# Substitutions in a minibinder against a Chryseobacterium hydrolase

The surface this binder covers is a short strand flanked by loops and helices, where exposed backbone and a few nonpolar side chains lie among charged ones. It belongs to a HAD superfamily hydrolase (TIGR01509 family) from Chryseobacterium.

Target sequence: MSLKAVLFDMDGVIVDTEPLHRKAYFKTFDELEIAVSEDLYTSFTGASTKRVCETLIDKYSLTHTHEAIAGIKRSHFKNYFDNDEDFDLIPGVRELIKHYYENDIKLILASSATMITINMVFEKFGLEKYFSGKISGADLKESKPHPEVFLLAAEMAGESVKNCMVIEDSTNGILAAHRAEIFCAAYRSPHSKDQDYTLADIVVSDYEELELDKLTKYF

The 68-residue minibinder lays its first helix across this surface, with further contacts from its second helix.

Starting binder sequence: SRREEREERFHELMRLIQVAMSNFRQAVRKILKHVGDEEIREEIEEEAQAFLNFLEEVREELLELREQ

Predicted starting complex, target first:
């Protein structure tokens, strides 16, 4: 088969860190002694940590710096990351990663997360040995839906884009893969809402559907 | 602008570091396929990890310099 590399997204594909971010934010709000409504919290969707901190400082007349608030949030995130019993790998993904590795498929992580967060996940779940490379889109000029992160991931693998497959779960990530002209498998989790799978080449809800014997007709 | 040019060079350096780490990791794996002695394999893996940790430190230093 011509598939030589799999380019993994992290959030929504390998792990789901959004619940931890939420817990860390609300713990931070408690520590700052501010009451942040669900409506206000929802308005932060997609905003940078800096923008969130600026809004909080202004709205609640806080004396903290942006850096101080961000530091509090990061500390709580780290604590939940280390100790939350419900935080685990997405079902089936460890088995799929091992399956690809044992069959000489190169694995590159291509995530919008910071390298610090990527490294924390890899350390916690023992994933380092399976991956040939890791790339943080946060270190790149362009972010998803721009294709840069996936084009660089293919380059890291030393493979033509037509010998690569992206695994993604999000509208922007799927569009990034499409723009990179890389075959895209979309993972639809039970908790996914409002994602557009139209540009994905296949959509799966179970990682057994991405085992190599299921992919021979595409590669 | 000069600022835009510095940002472009910064991102290119970050990209190059990530590619270098990947290329090194792949080269080590290729070498290890030819090493049968388990103690020697472990020594090679330890030295390789130490170098990867050094490259990670360089990456972190570049991030700190950008923030200044």
């Amino acid at each position: 088969m011509s598939l030589k590399a799999v380019l993994f997204d992290m959030d929504g594909v390998i792990v789901d860190t959004e619940p931890l971010h939420r817990k860390a934010y609300f713990k931070t709000f408690d520590e700052l002694e501010i009451a942040v409504s669900e409506d206000l919290y929802t308005s932060f969707t997609g905003a940078s940590t800096k923008r969130v901190c600026e809004t909080l400082i202004d709205k609640y007349s806080l004396t903290h710096t942006h850096e101080a608030i961000a530091g509090i949030k990061r500390s709580h995130f780290k604590n939940y990351f280390d100790n939350d019993e419900d935080f685990d790998l997405i079902p089936g993904v460890r088995e799929l990663i091992k399956h690809y590795y044992e069959n000489d498929i190169k694995l590159i992580l291509a995530s919008s997360a910071t390298m610090i967060t990527i490294n924390m996940v890899f350390e916690k779940f023992g994933l380092e040995k399976y991956f040939s490379g890791k790339i943080s889109g946060a270190d790149l000029k362009e972010s998803k839906p721009h294709p840069e992160v996936f084009l660089l991931a293919a380059e890291m693998a030393g493979e033509s884009v037509k010998n690569c497959m992206v695994i993604e779960d999000s509208t922007n990530g799927i569009l990034a893969a499409h723009r990179a002209e890389i075959f895209c498998a979309a993972y639809r989790s039970p908790h996914s809402k409002d994602q557009d799978y139209t540009l994905a080449d296949i959509v799966v809800s179970d990682y057994e559907e991405l085992e190599l014997d299921k992919l021979t007709k595409y590669f | 602008s000069r600022r835009e040019e510095r940002e472009e060079r910064f991102h290119e350096l970050m990209r190059l570091i990530q590619v270098a780490m990947s290329n090194f990791r792949q080269a080590v794996r290729k070498i290890l396929k030819h090493v049968g002695d388990e103690e020697i394999r472990e020594e090679i893996e330890e030295e390789a990890q130490a170098f990867l940790n050094f490259l990670e430190e360089v990456r972190e230093e570049l991030l700190e310099l950008r923030e200044q």

All structures and outcomes here are computed predictions rather than measurements, and real binding may differ. Each variant is made from, and compared with, the best design so far, called the current lead.

## V19->D

Binder V19, on the first helix, only grazes target L152 and M156. What does an aspartate do here?

Result: The substitution is predicted to impair binding, so valine stays. The variant cannot be placed reliably on the target. A likely reason is that a carboxylate loses water beside these nonpolar side chains and finds no partner in return.

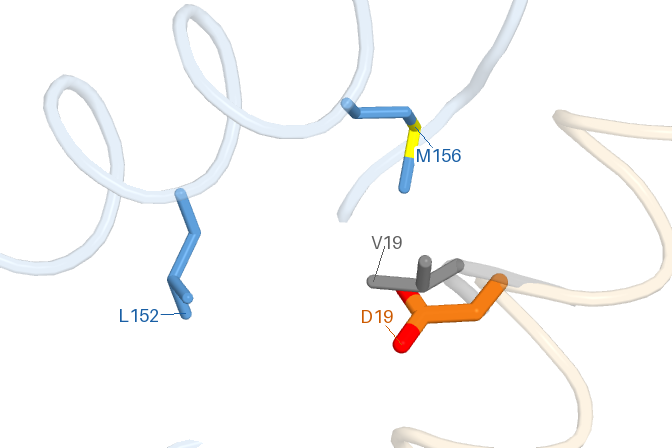
V19->D beside target L152 and M156, with the old side chain gray, the new one orange and target residues blue. Only one of the repeated predictions is pictured each time, with dashes for its possible hydrogen bonds; the text counts only contacts that most of the models share.

## H11->Y + L63->K

Binder H11, on the first helix, hydrogen-bonds to the backbone of target D139 and rests against L140 and K141. Binder L63, on the second helix, just brushes D139. How do tyrosine and lysine compare?

Result: This variant is predicted to bind more tightly and becomes the current lead. Y11 lies against target D139, L140 and K141 without the hydrogen bond, while K63 meets D139 in a salt bridge. Elsewhere, binder Q18, E56 and R59 lose their contacts with target I135, N119 and M115, respectively. The larger ring, the new charge pair or both may account for the gain.

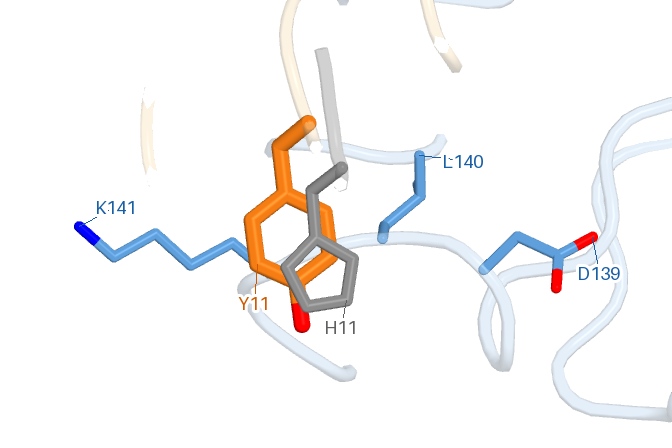
H11->Y with target D139, L140 and K141.

## Y11->D

Binder Y11 now covers the target loop at D139, L140 and K141. What follows if it becomes aspartate?

Result: Predicted binding is much weaker, and Y11 is kept. No dependable arrangement of the complex emerges. Aspartate probably covers too little of the loop, and its charge may also repel target D139.

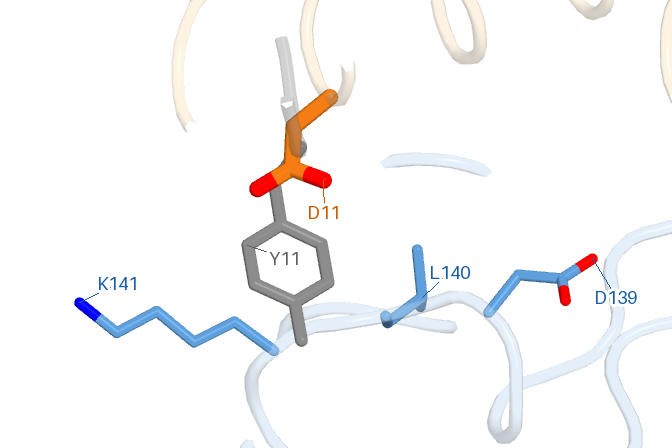
Y11->D with target D139, L140 and K141.

## E8->R

Binder E8, early in the first helix, forms a salt bridge with target K141. What is the effect of reversing its charge?

Result: Binding is predicted to stay about the same, and the current lead keeps E8. Arginine makes no lasting contact with the target. The original bridge seems to contribute little, as is common for charge pairs exposed to water.

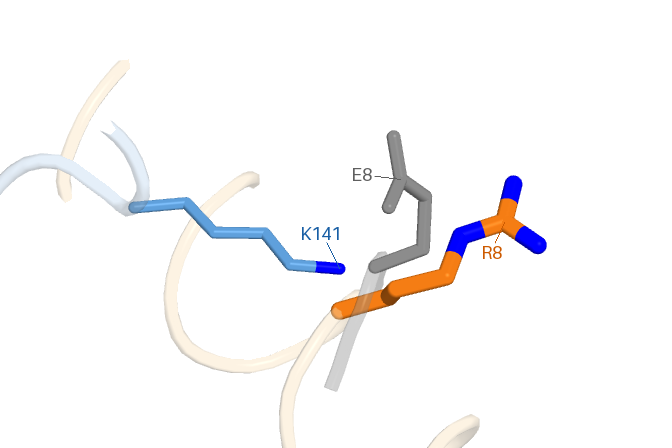
E8->R with target K141.

## R25->Q

Binder R25, on the first helix, forms a salt bridge with target E128 and touches S132, but sits near the like charge of K134. How does a neutral glutamine fare?

Result: Predicted binding is essentially unchanged, so R25 remains. Q25 hydrogen-bonds to target E128, and binder Q18 regains contact with target I135. The new bond and relief from repulsion may offset the lost salt bridge.

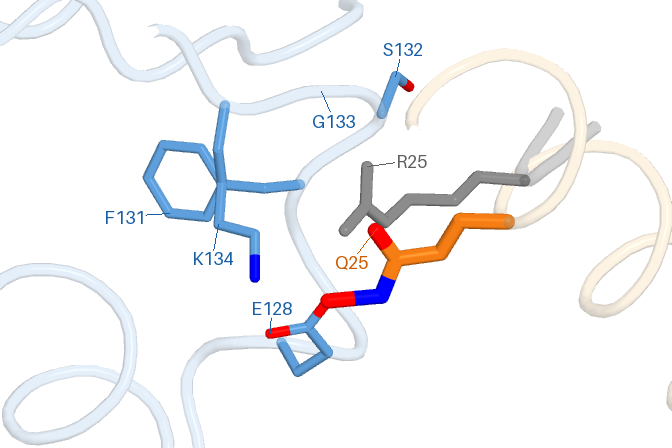
R25->Q with target E128, S132 and K134.

## S22->I

Binder S22, on the first helix, hydrogen-bonds to the backbone of target S132 and M156 and nestles against M156. What happens with isoleucine in its place?

Result: The variant is predicted to bind far more weakly and is set aside. Its position on the target is uncertain. Isoleucine lacks the hydroxyl for those bonds, and its branched side chain probably crowds a close approach between the two proteins.

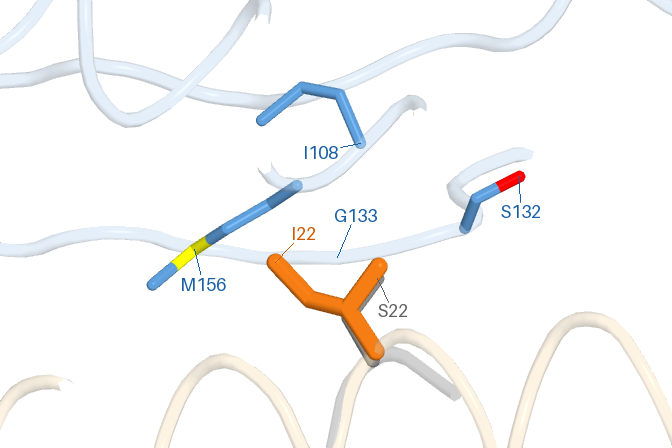
S22->I with target I108, S132, G133 and M156.

## Y11->N

The ring of binder Y11 lies along target D139, L140 and K141. How does a small, uncharged asparagine compare?

Result: Asparagine is predicted to impair binding severely, and tyrosine stays. No trustworthy placement is found. Since the neutral amide fares badly just as aspartate does, loss of the ring's broad surface is a likelier explanation than charge alone.

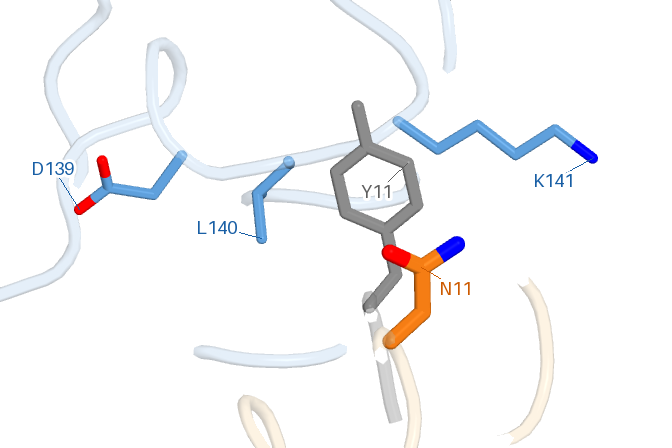
Y11->N with target D139, L140 and K141.

## V19->I

Binder V19 makes only glancing contact with target L152, E155 and M156. What does the extra carbon of isoleucine do?

Result: It makes no appreciable difference to predicted binding, and V19 is retained. I19 does settle against target L152 and E155, but the added contact is apparently too modest to matter.

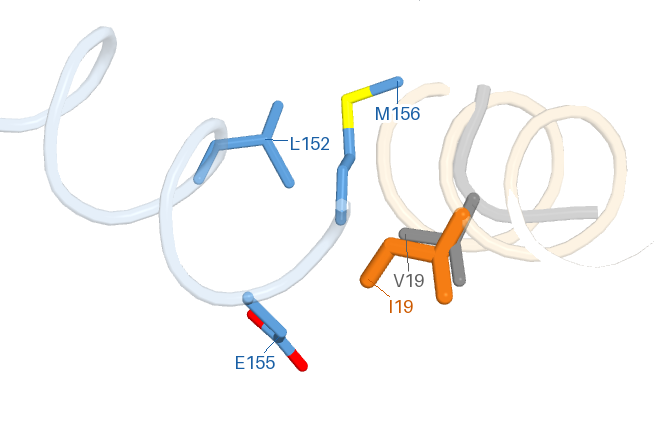
V19->I with target L152, E155 and M156.

## R29->M

Binder R29, late in the first helix, leans on target Y101 and hydrogen-bonds to S132 and the backbone of K129 and F131. What comes of exchanging it for methionine?

Result: The substitution is predicted to improve binding, and M29 joins the current lead. It rests against target F131 without any of arginine's hydrogen bonds. Those bonds may have failed to repay the cost of drawing a charged group out of water, a cost methionine avoids.

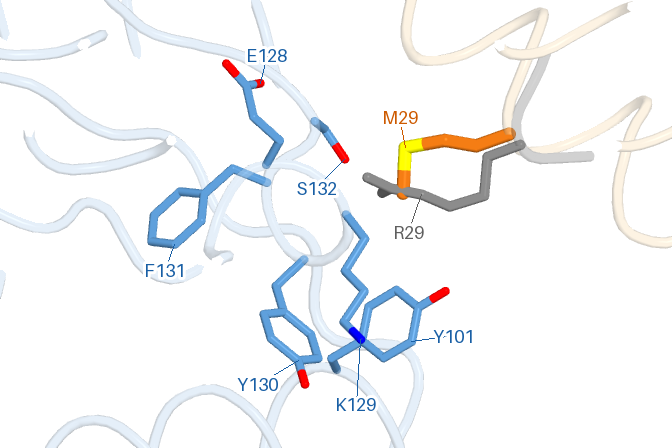
R29->M with target Y101, K129, F131 and S132.

## R25->S

Binder R25 still pairs with target E128, contacts S132 and lies close to K134. What if it is shortened to serine?

Result: Weaker binding is predicted, so arginine is kept. S25 scarcely reaches target S132 and has no link to E128. Given that glutamine is tolerated in an earlier lead, reach seems to matter more here than positive charge.

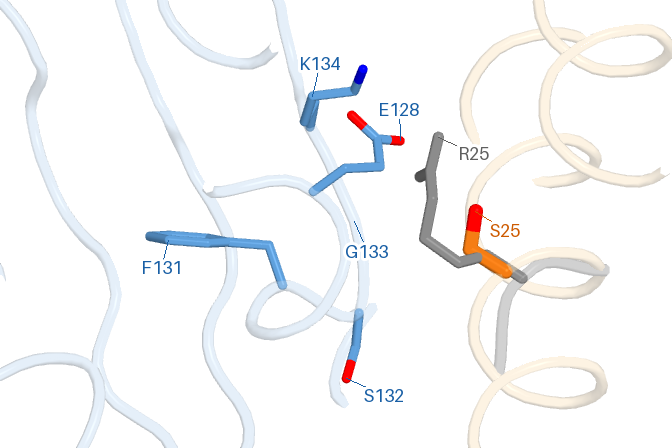
R25->S with target E128, S132 and K134.

## S22->L

In the current lead, binder S22 hydrogen-bonds to the backbone of target S132 and touches M156. How does leucine fare there?

Result: Leucine is predicted to impair binding greatly and is not carried forward. The complex has no well-defined arrangement. Leucine branches farther from the backbone than isoleucine, yet it presumably shares the problems of bulk and a missing hydroxyl.

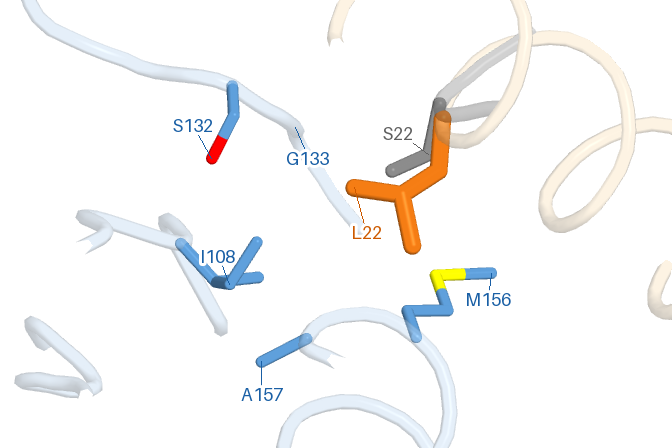
S22->L with target I108, S132, G133, M156 and A157.

## S22->F

Binder S22 sits between the backbone of target S132 and the nonpolar M156. What does a flat phenylalanine ring do in this spot?

Result: This variant is predicted to bind much more weakly, leaving S22 in place. It cannot be docked with any certainty. Aromatic rings often pair well with methionine, but there appears to be no room for one here.

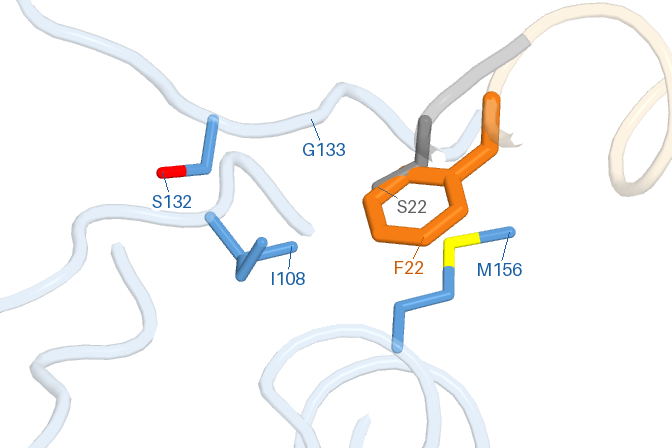
S22->F with target I108, S132, G133 and M156.

## R15->M

Binder R15, on the first helix, lies across target L152 and forms a salt bridge with E155. What is the effect of methionine here?

Result: A large loss of binding is predicted, and R15 stays. The variant has no reliable position on the target. Methionine could in principle cover L152 but cannot pair with E155, suggesting that the charged tip matters here, unlike at binder position 29.

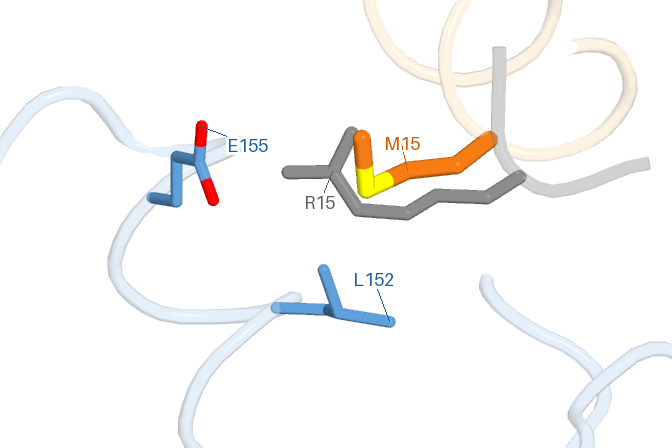
R15->M with target L152 and E155.

## S22->D

Binder S22 bonds to the backbone of target S132 while touching M156. How does aspartate, another short polar residue, compare?

Result: Binding is predicted to be far weaker, so serine is retained. No credible complex is obtained. Aspartate is larger than serine and normally cannot donate a hydrogen bond, so it probably presses an unpaired charge toward the target's backbone oxygens.

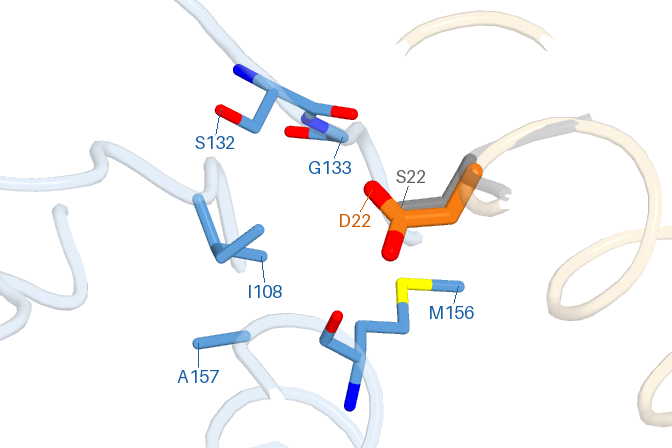
S22->D laid onto the earlier design's pose, with target I108, S132, G133, M156 and A157.

## Q18->Y

Binder Q18, midway along the first helix, touches target I135 and hydrogen-bonds to the backbone of S136. What happens when it becomes tyrosine?

Result: The variant is predicted to bind far more tightly and takes over as the current lead. Y18 keeps the bond to target S136, adds one to D139, and contacts M115, K134, I135, D139, L152 and M156. The ring probably fills space that glutamine leaves open while still satisfying polar partners.

Its neighbors adjust too. Binder V19 now meets target E155, and binder S22 bonds to the backbone of target M156. Binder R25 gains a bond to the backbone of target K129 and is no longer close to K134.

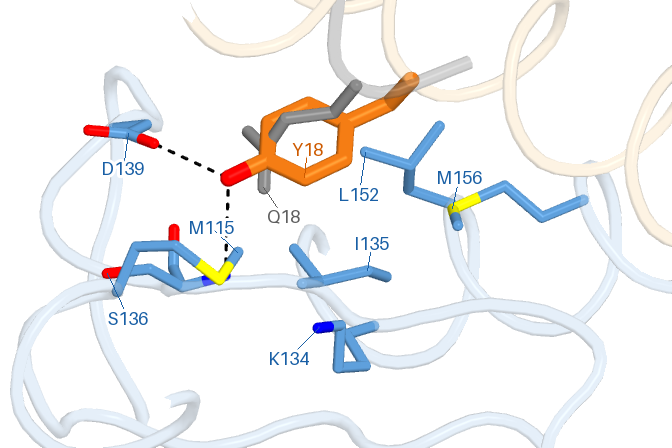
Q18->Y with target M115, K134, I135, S136, D139, L152 and M156.

## F10->Y + V19->I

On the first helix, binder F10 has no persistent contact with the target, while V19 rests against target E155. What do an added hydroxyl and an added carbon do together?

Result: The pair leaves predicted binding about level, and neither substitution is adopted. Y10 stays out of the interface, and I19 touches target L152 as well as E155. Both changes are plausibly too small to matter at these positions.

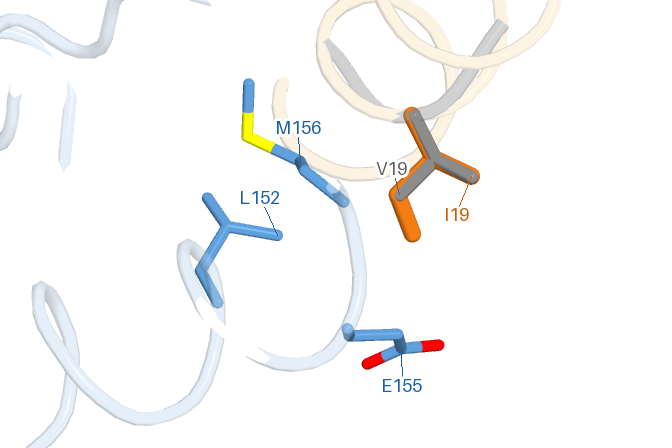
V19->I with target L152, E155 and M156.

## S22->D + E56->K

Binder S22 touches target M156 and hydrogen-bonds to its backbone and that of S132. On the second helix, binder E56 hydrogen-bonds to target N119. What follows from changing the charge at both positions?

Result: Together they are predicted to impair binding sharply, and the current lead stands. The variant's placement is unresolved. Aspartate may be enough to explain this, given its effect alone in an earlier lead, so the role of K56 remains unknown.

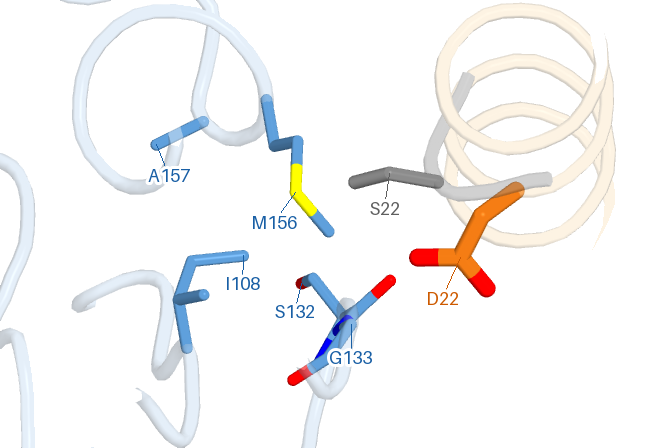
S22->D overlaid on the earlier design's pose, with target I108, S132, G133, M156 and A157.

## V19->I

Binder V19, next to Y18, contacts target E155. How does isoleucine fare on its own in this setting?

Result: The variant is predicted to bind about as tightly as the current lead, which keeps valine. I19 again reaches target L152 and E155, suggesting that this extra contact adds little with or without Y18.

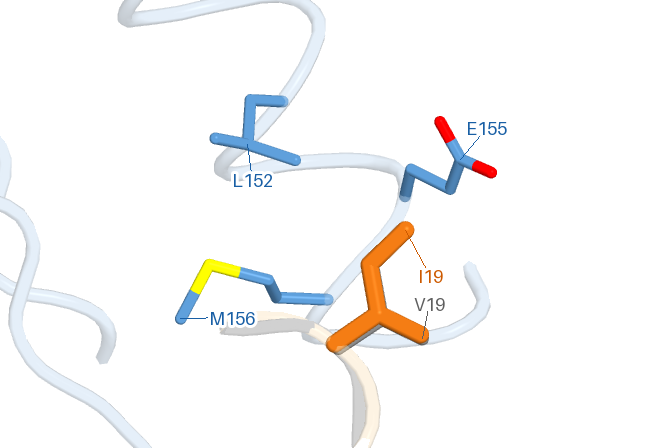
V19->I with target L152, E155 and M156.

## H11->Y + Q18->Y + R29->M + L63->K

The best design overall carries these four substitutions. It is predicted to bind far more tightly than the starting design, and its interface is modelled with confidence.

Final binder sequence: SRREEREERFYELMRLIYVAMSNFRQAVMKILKHVGDEEIREEIEEEAQAFLNFLEEVREELKELREQ

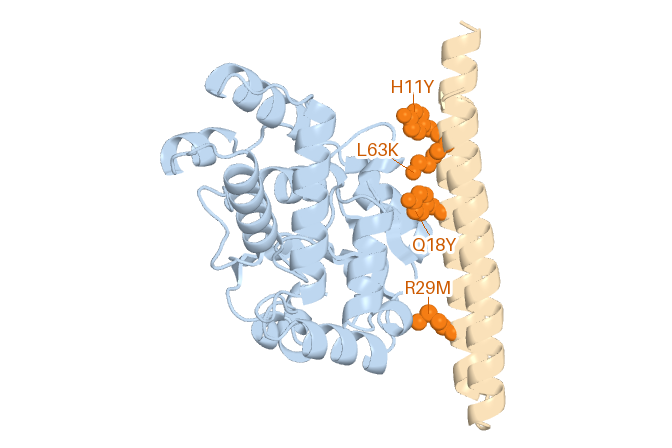
The whole final complex, with the target pale blue, the binder pale orange and the side chains that differ from the start as orange spheres.

## What this target wants from a binder

The predictions favor an interface carried by the binder's first helix, with a large side chain at position 18 and a small one at 22. Tyrosine at 18 combines broad contact around target I135 with hydrogen bonds to S136 and D139. Serine at 22 fits close to the backbone of target S132 and M156.

They also favor an aromatic ring at binder position 11, over target L140 and K141, and arginine at binder position 15, which in the final design pairs with target E148 and E155. Binder position 25 suits a long polar residue that reaches target E128. Binder position 29 suits methionine, which ends up against target Y101 and S132. On the second helix, binder R59 and K63 pair with target D139, although neither is tested alone.

The changes to avoid, by these predictions, are bulk or negative charge at binder position 22, small polar residues at 11, methionine in place of arginine at 15, aspartate at 19 and serine at 25. Charge reversal at 8 and isoleucine at 19 are expected to make little difference.